Designing an antibody Fv against UPF0147 protein MMINT_16370

Target sequence: MADNSNLKQIIDVLDQLADDTSVPRNIRRGANDAKDKLLKQDEALDVKAASAIFILDELANDPNIPLHGRTLIWNIISQLEMVK

Starting design: VH: EVQLQESGPSLVKPSQTLSLTCSVTGDSVTDRGWSWIRKFPGNKLEYMGYIYTLGFTDYHPSLKSRISITRDTSKNQYYLQLNSVTTEDTATYYCASRSLTVWGAGTTVTVSS VL: DIVLTQSPATLSVTPGDSVSLSCRASQSISDKLHWYQQKSHESPRLLIKYASELFSGIPSRFSGSGSGTDFTLSINSVETEDFGMYFCQQSKDLPLTFGGGTKLEIK

Predicted complex (target, then binder):
């Protein structure tokens, strides 16, 4: 089960992706949406992780996502799946 | 063009396992995520669950103890298993893409003795 | 779970009428509301995504509006092919949920 520091690292990567101007705007918005799911209070970690993974899977399959963005998202999904 | 087609039994006895197949054409089953949805008598739609591009799954909480969604890359198919069915599982079952933009034709399953 | 309440349950109209169908969410879902049509013996068809984005291939007489909790699907000058069921669906939170539907039928 991921601890608080792992979750903070995932959120930081999502923030970096959301601010990365080499990534299309819809992808940056999706990264923020996924982050918002992980920051939601009064929900269990597995529920927050599932909600974030749902958003991120769609972003990774967007034909306009650059390779480095897709790779980051796949890594985040794999880490989040460990806490579901 | 992506096309989806459900197949499986139209009649299942209570307590048995309902098994359905979705055949995918026009796309690889590994290129995106896929879902199962059902429509009850009375037109109530229920999202049942989803298999992600990487093969992970997520299920509706009310079904989590008895549902399984899997896929077979070599056959380009994905599957629904619903264990311990009751008459309340009588519905039309649809396979659909993640964004619910492509739907199968649906298959009606009756759970009855 | 986010509950979507559609009204009216049934709407009886004559071809050529303009109509509005309502979908209300139990909590804010921003613009993450989508509209589907299902005719008899057919599978659902996506009409509108993200409250107001007309899906490819859908006639322009269909439009959507709203955000937050109150959403509307409008059909300008209903055609005979438009009769059937209409469902709203939210993608803000898991589990994904659908409204109970509005039946659009000929008067």
């Amino acid at each position: 089960m991921a601890d608080n520091s792992n979750l903070k690292q995932i959120i930081d990567v999502l923030d970096q992706l959301a601010d990365d101007t080499s990534v299309p705007r819809n992808i940056r918005r999706g990264a923020n949406d996924a982050k918002d799911k992980l920051l939601k209070q009064d929900e269990a970690l597995d529920v927050k992780a599932a909600s974030a993974i749902f958003i991120l899977d769609e972003l990774a399959n967007d034909p306009n996502i650059p390779l480095h963005g897709r790779t980051l998202i796949w890594n985040i999904i794999s880490q989040l799946e460990m806490v579901k | 063009e992506v096309q989806l087609q459900e197949s499986g039994p139209s009649l299942v006895k209570p307590s048995q396992t309902l098994s359905l197949t979705c055949s995918v054409t026009g796309d690889s089953v590994t290129d995106r995520g896929w879902s199962w949805i059902r429509k009850f008598p009375g037109n109530k739609l229920e999202y049942m669950g989803y298999i992600y591009t990487l093969g992970f799954t997520d299920y509706h909480p009310s079904l989590k103890s008895r549902i399984s969604i899997t896929r077979d890359t070599s056959k380009n198919q994905y599957y629904l298993q619903l264990n311990s069915v009751t008459t309340e599982d009588t519905a039309t079952y649809y396979c659909a893409s993640r964004s619910l933009t492509v739907w199968g034709a649906g298959t009606t399953v009756t759970v009855s003795s | 779970d986010i509950v979507l309440t559609q009204s009216p349950a049934t709407l009886s109209v004559t071809p050529g009428d303009s109509v509005s169908l309502s979908c209300r969410a139990s909590q804010s879902i921003s613009d993450k509301l989508h509209w589907y049509q299902q005719k008899s013996h057919e599978s659902p068809r996506l009409l509108i995504k993200y409250a107001s984005e007309l899906f490819s291939g859908i006639p322009s007489r269909f439009s959507g509006s709203g955000s937050g909790t109150d959403f509307t699907l409008s059909i300008n000058s209903v055609e005979t092919e438009d009769f059937g069921m209409y469902f709203c669906q939210q993608s803000k939170d898991l589990p994904l949920t659908f409204g109970g539907g509005t039946k659009l039928e000929i008067k």

The site is mostly helical, with a hydrophobic group (A50, I53, F54, W74, I77) and polar residues including R29, D33, K37, D57, E58 and N61. Target residues carry no prefix, while H: and L: mark the antibody's heavy and light chains, each numbered sequentially. All structures and binding effects here are computed, and none was measured at the bench.

1. The first swap is H:L54I, in CDR-H2, where leucine packs against W74 and I77. The variant underperforms the starting design in silico. It cannot be placed on the target with confidence, so any explanation is tentative, but isoleucine's branch near the backbone may fit less well.

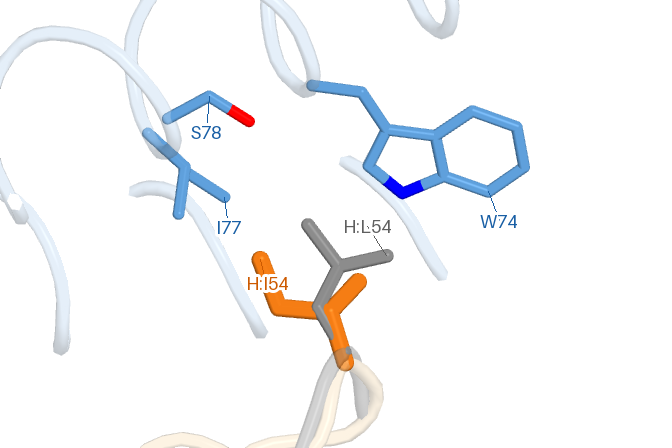
H:L54I is shown near W74, I77 and S78, with the old side chain gray, the new one orange and target residues blue. The close-ups each come from a single predicted structure, whose polar contacts are dashed; the discussion ignores those that don't recur across predictions.

2. H:R98T replaces a CDR-H3 arginine that packs on F54 and E58, hydrogen-bonds to the F54 backbone and forms a salt bridge with E58. The swap is predicted to strengthen binding and enters the running best. Threonine keeps only the F54 packing, and H:Y50 loses its hydrogen bond to D57. Lost contacts cannot explain a gain; perhaps a compact residue is easier to accommodate.

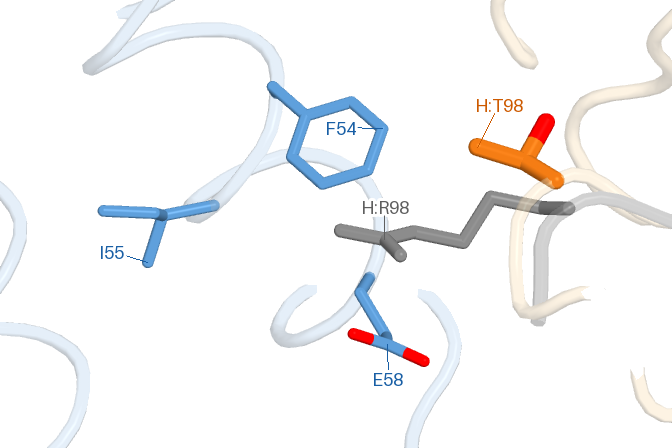
H:R98T is shown with F54, I55 and E58.

3. H:T53H changes a CDR-H2 threonine that hydrogen-bonds to D57 and N61 and also engages D57 through its backbone. This variant is expected to be a much weaker binder. Histidine finds no lasting contact, although H:Y52 gains a hydrogen bond to the F54 backbone. The ring is probably too large for the threonine's polar network.

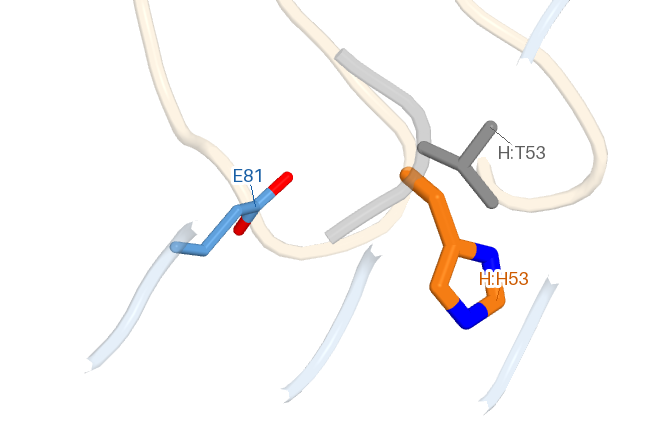
H:T53H is shown near E81, with the old binder laid onto the new pose.

4. H:R32D reverses a CDR-H1 charge that only grazes N61. Binding is predicted to weaken greatly. No reliable pose emerges, but a negative charge may be unwelcome near the acidic D57 and E58.

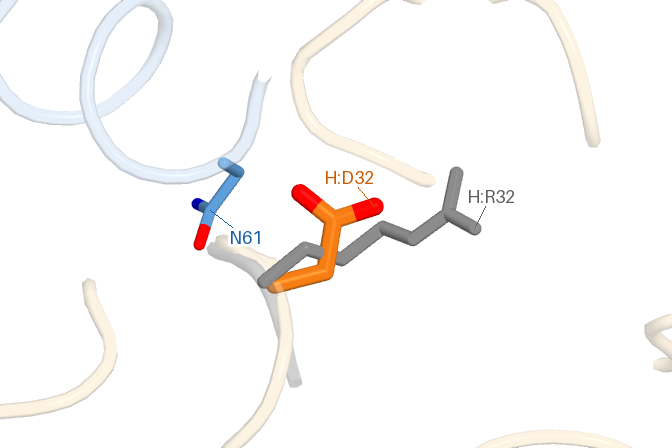
H:R32D is shown near N61, with the variant laid onto the earlier design's pose.

5. H:Y52G removes a CDR-H2 ring lying against I53, F54 and D57. Predicted binding is about unchanged, and the running best stays. Glycine just brushes D57, and H:T57 and H:D58 lose their bonds to K84. H:F56 now packs on A50 and I53, which may compensate.

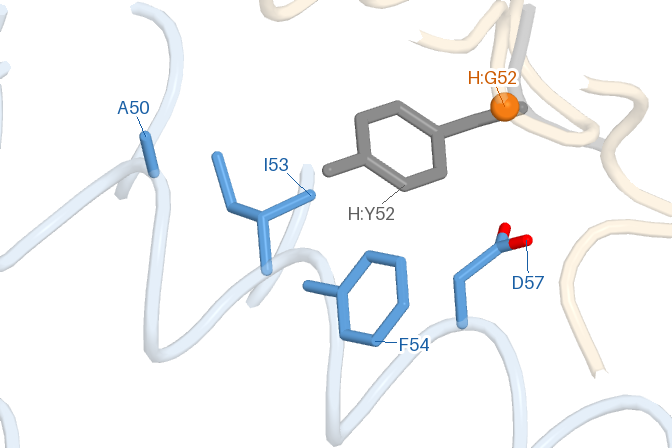
H:Y52G is shown with A50, I53, F54 and D57.

6. In H:D31S/H:D58A/H:T98R, the outgoing residues respectively skim N61, form a salt bridge with K84 and pack on F54. The variant underperforms badly in silico. Serine still skims N61, alanine makes no stable contact, and arginine recovers its earlier bonds. Since variant 2 favored threonine, the arginine is a plausible culprit, though the swaps are not separated here.

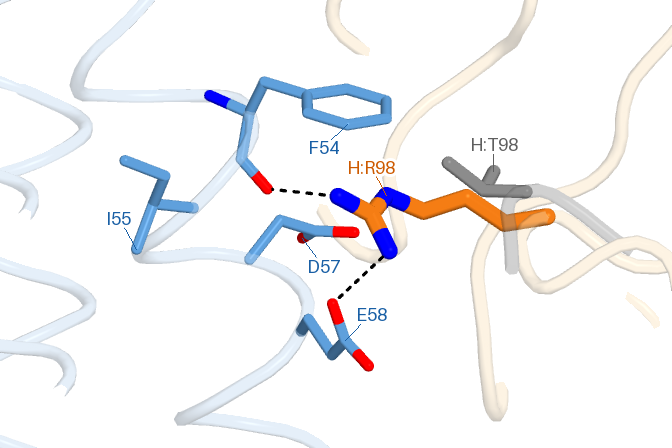
H:T98R is shown with F54, I55, D57 and E58.

7. H:Y52L again replaces the tyrosine against I53, F54 and D57. The result is expected to be a stronger binder and becomes the running best. Leucine keeps all three partners. Elsewhere, H:R32 packs on N61, L:Y50 packs on R29 and L:E53 forms a salt bridge with R29, while the K84 bonds disappear. Leucine may let the Fv settle closer than tyrosine does, while supplying packing that glycine lacks.

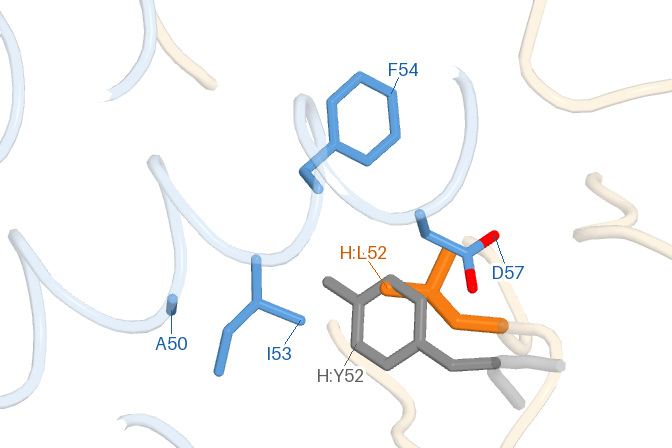
H:Y52L is shown with A50, I53, F54 and D57.

8. H:L54I/H:S99P/L:L94A alters residues packed on W74, E58 and F54, respectively. Together the swaps are predicted to weaken binding sharply. Isoleucine leaves W74 for I77 and E81, proline stays on E58, and alanine loses F54. H:R32 also leaves N61, despite gains for H:F56 on I53 and L:D31 on R29. Reduced packing on the two aromatic residues is a likely cost, and H:L54I was already unfavorable alone.

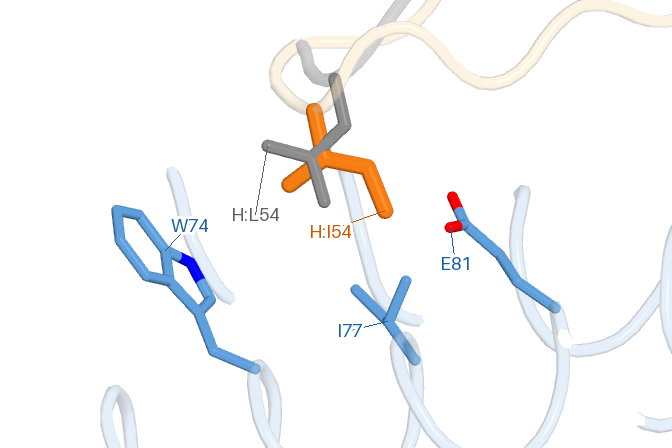
H:L54I is shown with W74, I77 and E81.

9. L:S30E/L:E53Q/L:D93N spans all three light-chain CDRs. The serine has no regular partner, the glutamate forms salt bridges with R25 and R29, and the aspartate forms one with K37. The variant outperforms the running best in silico and replaces it. L:N93 hydrogen-bonds to K37, L:Q53 disengages, and L:E30 sits near the like-charged D33. H:L54 regains I77 as H:R32 loses its N61 packing. These contacts do not readily explain the gain.

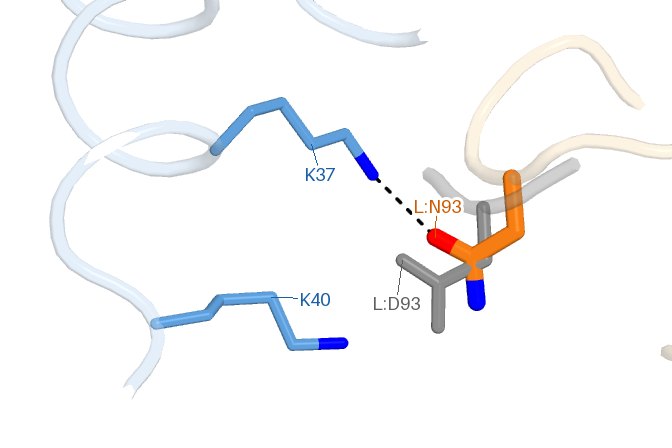
L:D93N is shown with K37 and K40.

10. H:G33Y/H:Y50S/H:F56V replaces a glycine lightly touching D57 and N61, a tyrosine on F54 and a phenylalanine on E81. A far weaker binder is expected. The new tyrosine packs on F54, D57 and E58, serine hardly reaches F54, and valine stays on E81. H:S99 gains a hydrogen bond to E58, but H:L52 loses D57 and H:T98 loses F54. The added ring may crowd its neighbors, though the two removed rings could matter as much.

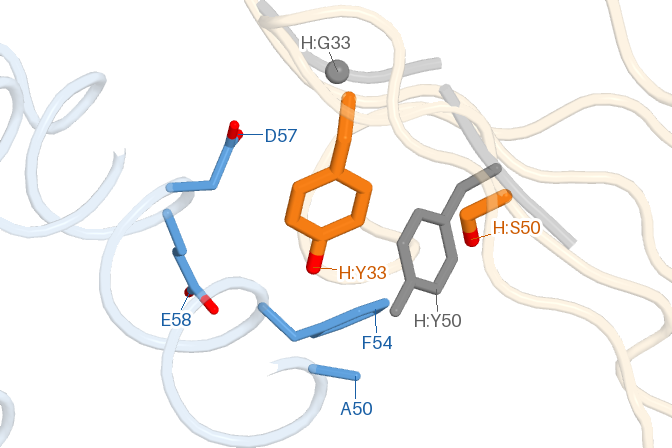
H:G33Y/H:Y50S is shown with A50, F54, D57 and E58.

11. H:D58Y changes a CDR-H2 aspartate now in only marginal contact with A50. The swap is predicted to weaken binding. Tyrosine gains no dependable partner, so it seems to add bulk without useful packing.

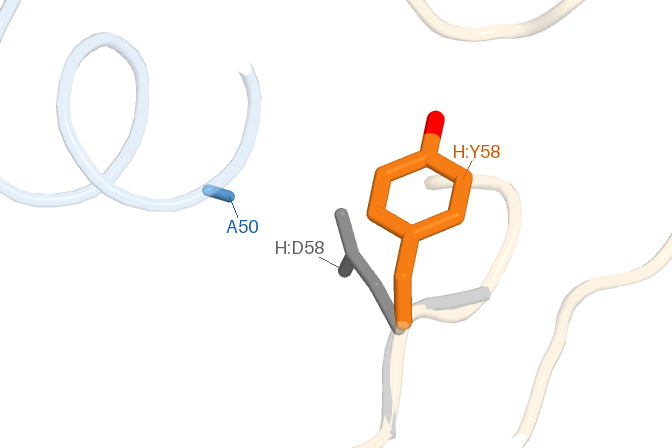
H:D58Y is shown near A50.

12. In H:R32N/H:L54W/L:N93E, the outgoing arginine grazes N61, the leucine packs on W74 and I77, and the asparagine hydrogen-bonds to K37. In silico, the variant underperforms by a wide margin. H:N32 hydrogen-bonds to N61, tryptophan keeps leucine's partners, and L:E93 trades K37 for a salt bridge with K40. H:T53 loses its packing on W74, hinting that tryptophan crowds it, but no swap can be singled out.

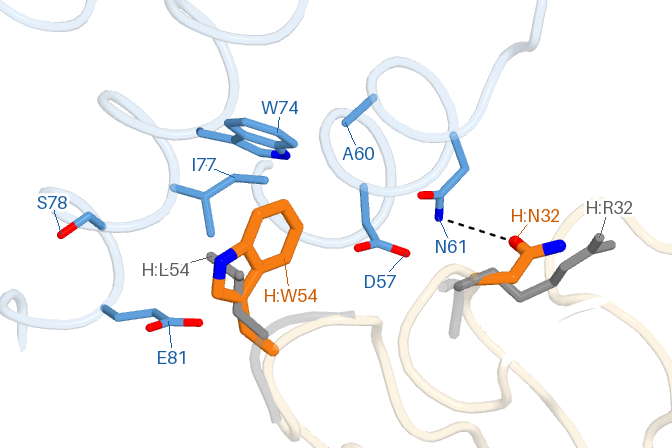
H:L54W/H:R32N is shown with D57, N61, W74, I77 and E81.

13. H:D31S/H:D58G/H:S99I/L:K92E changes three heavy-chain residues that lightly touch N61, A50 and E58, respectively, and a CDR-L3 lysine whose backbone hydrogen-bonds to K37 despite their like charges. The combination is predicted to strengthen binding and becomes the running best. L:E92 keeps the backbone bond and adds a salt bridge with K37, while H:I99 packs on E58. H:S31 still skims N61, and H:G58 has no steady partner. Turning repulsion into attraction probably helps, as may the added packing, but neither is tested alone.

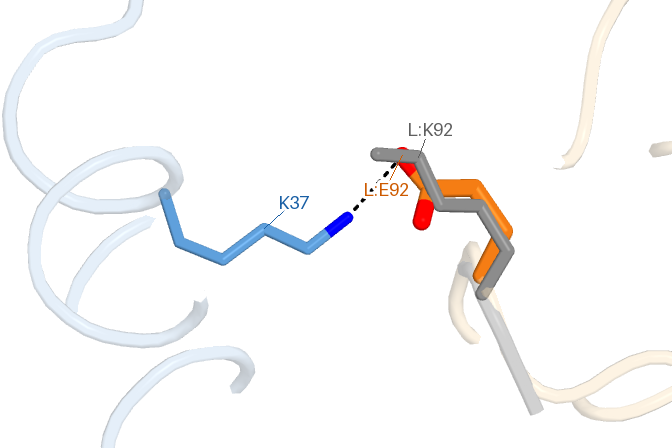
L:K92E is shown with K37.

14. H:G33L/H:L54E/L:Y50W/L:L94I replaces a glycine brushing D57 and N61, a leucine on W74 and I77, a tyrosine grazing R29 and a leucine on F54. This variant is expected to be a much weaker binder. Its pose is too uncertain to assign contacts. A charge against the hydrophobic W74 and I77, or bulk in place of H:G33, could be responsible.

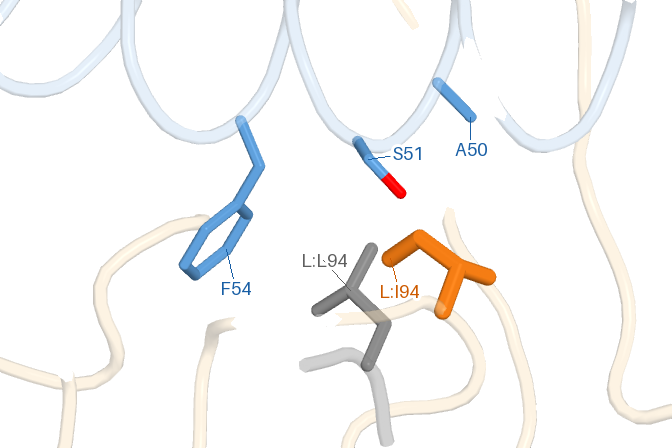
L:L94I is shown with A50, S51 and F54.

15. H:Y50F removes the hydroxyl from a CDR-H2 ring packed on F54. The variant performs about the same in silico and is not carried forward. Phenylalanine keeps F54, H:F56 shifts from I77 toward A50 and I53, and L:E30 gains a salt bridge with R29. The hydroxyl appears dispensable, consistent with its D57 bond having vanished in variant 2.

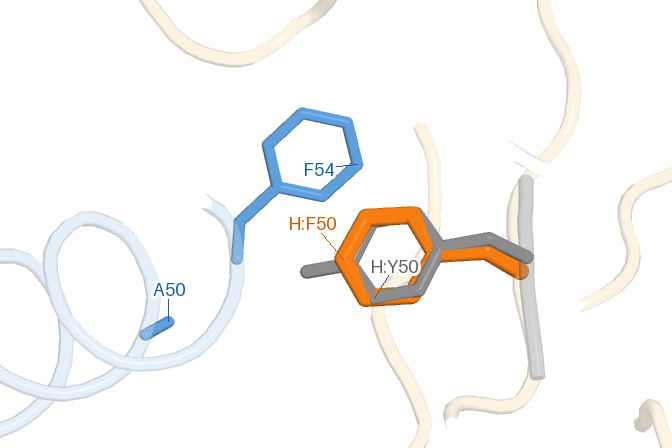
H:Y50F is shown with A50 and F54.

The best design overall is variant 13, which has a confidently modelled interface and is expected to be a far stronger binder than the start. It carries H:D31S/H:Y52L/H:D58G/H:R98T/H:S99I and L:S30E/L:E53Q/L:K92E/L:D93N.

Final design: VH: EVQLQESGPSLVKPSQTLSLTCSVTGDSVTSRGWSWIRKFPGNKLEYMGYILTLGFTGYHPSLKSRISITRDTSKNQYYLQLNSVTTEDTATYYCASTILTVWGAGTTVTVSS VL: DIVLTQSPATLSVTPGDSVSLSCRASQSIEDKLHWYQQKSHESPRLLIKYASQLFSGIPSRFSGSGSGTDFTLSINSVETEDFGMYFCQQSENLPLTFGGGTKLEIK

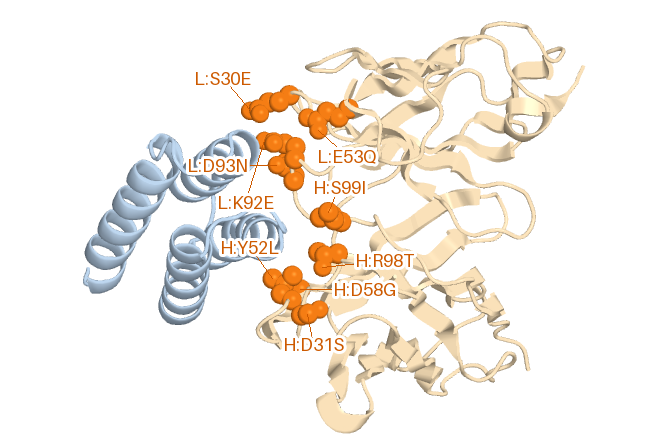
The final complex is shown with the target pale blue, the binder pale orange and side chains that differ from the start as orange spheres.

The predictions favor surrounding F54 with closely fitting, uncharged side chains: an aromatic ring at H:50, leucines at H:52, L:94 and L:96, and threonine at H:98. They favor keeping H:T53 for its hydrogen bonds to D57 and N61, and H:L54 against W74 and I77, with H:F56 alongside. The best design also packs H:I99 on E58 and pairs L:D31 with R29, L:K32 with D33, and L:E92 and L:N93 with K37, though these contributions are not isolated.

The predictions argue against aspartate at H:32, histidine at H:53, isoleucine at H:54, tyrosine at H:58 and arginine at H:98. Enlarging H:G33 or trying other replacements for H:L54 also looks risky, on evidence from combined swaps only. Salt bridges alone are a poor guide, since those to E58 and K84 were both lost as predicted binding improved.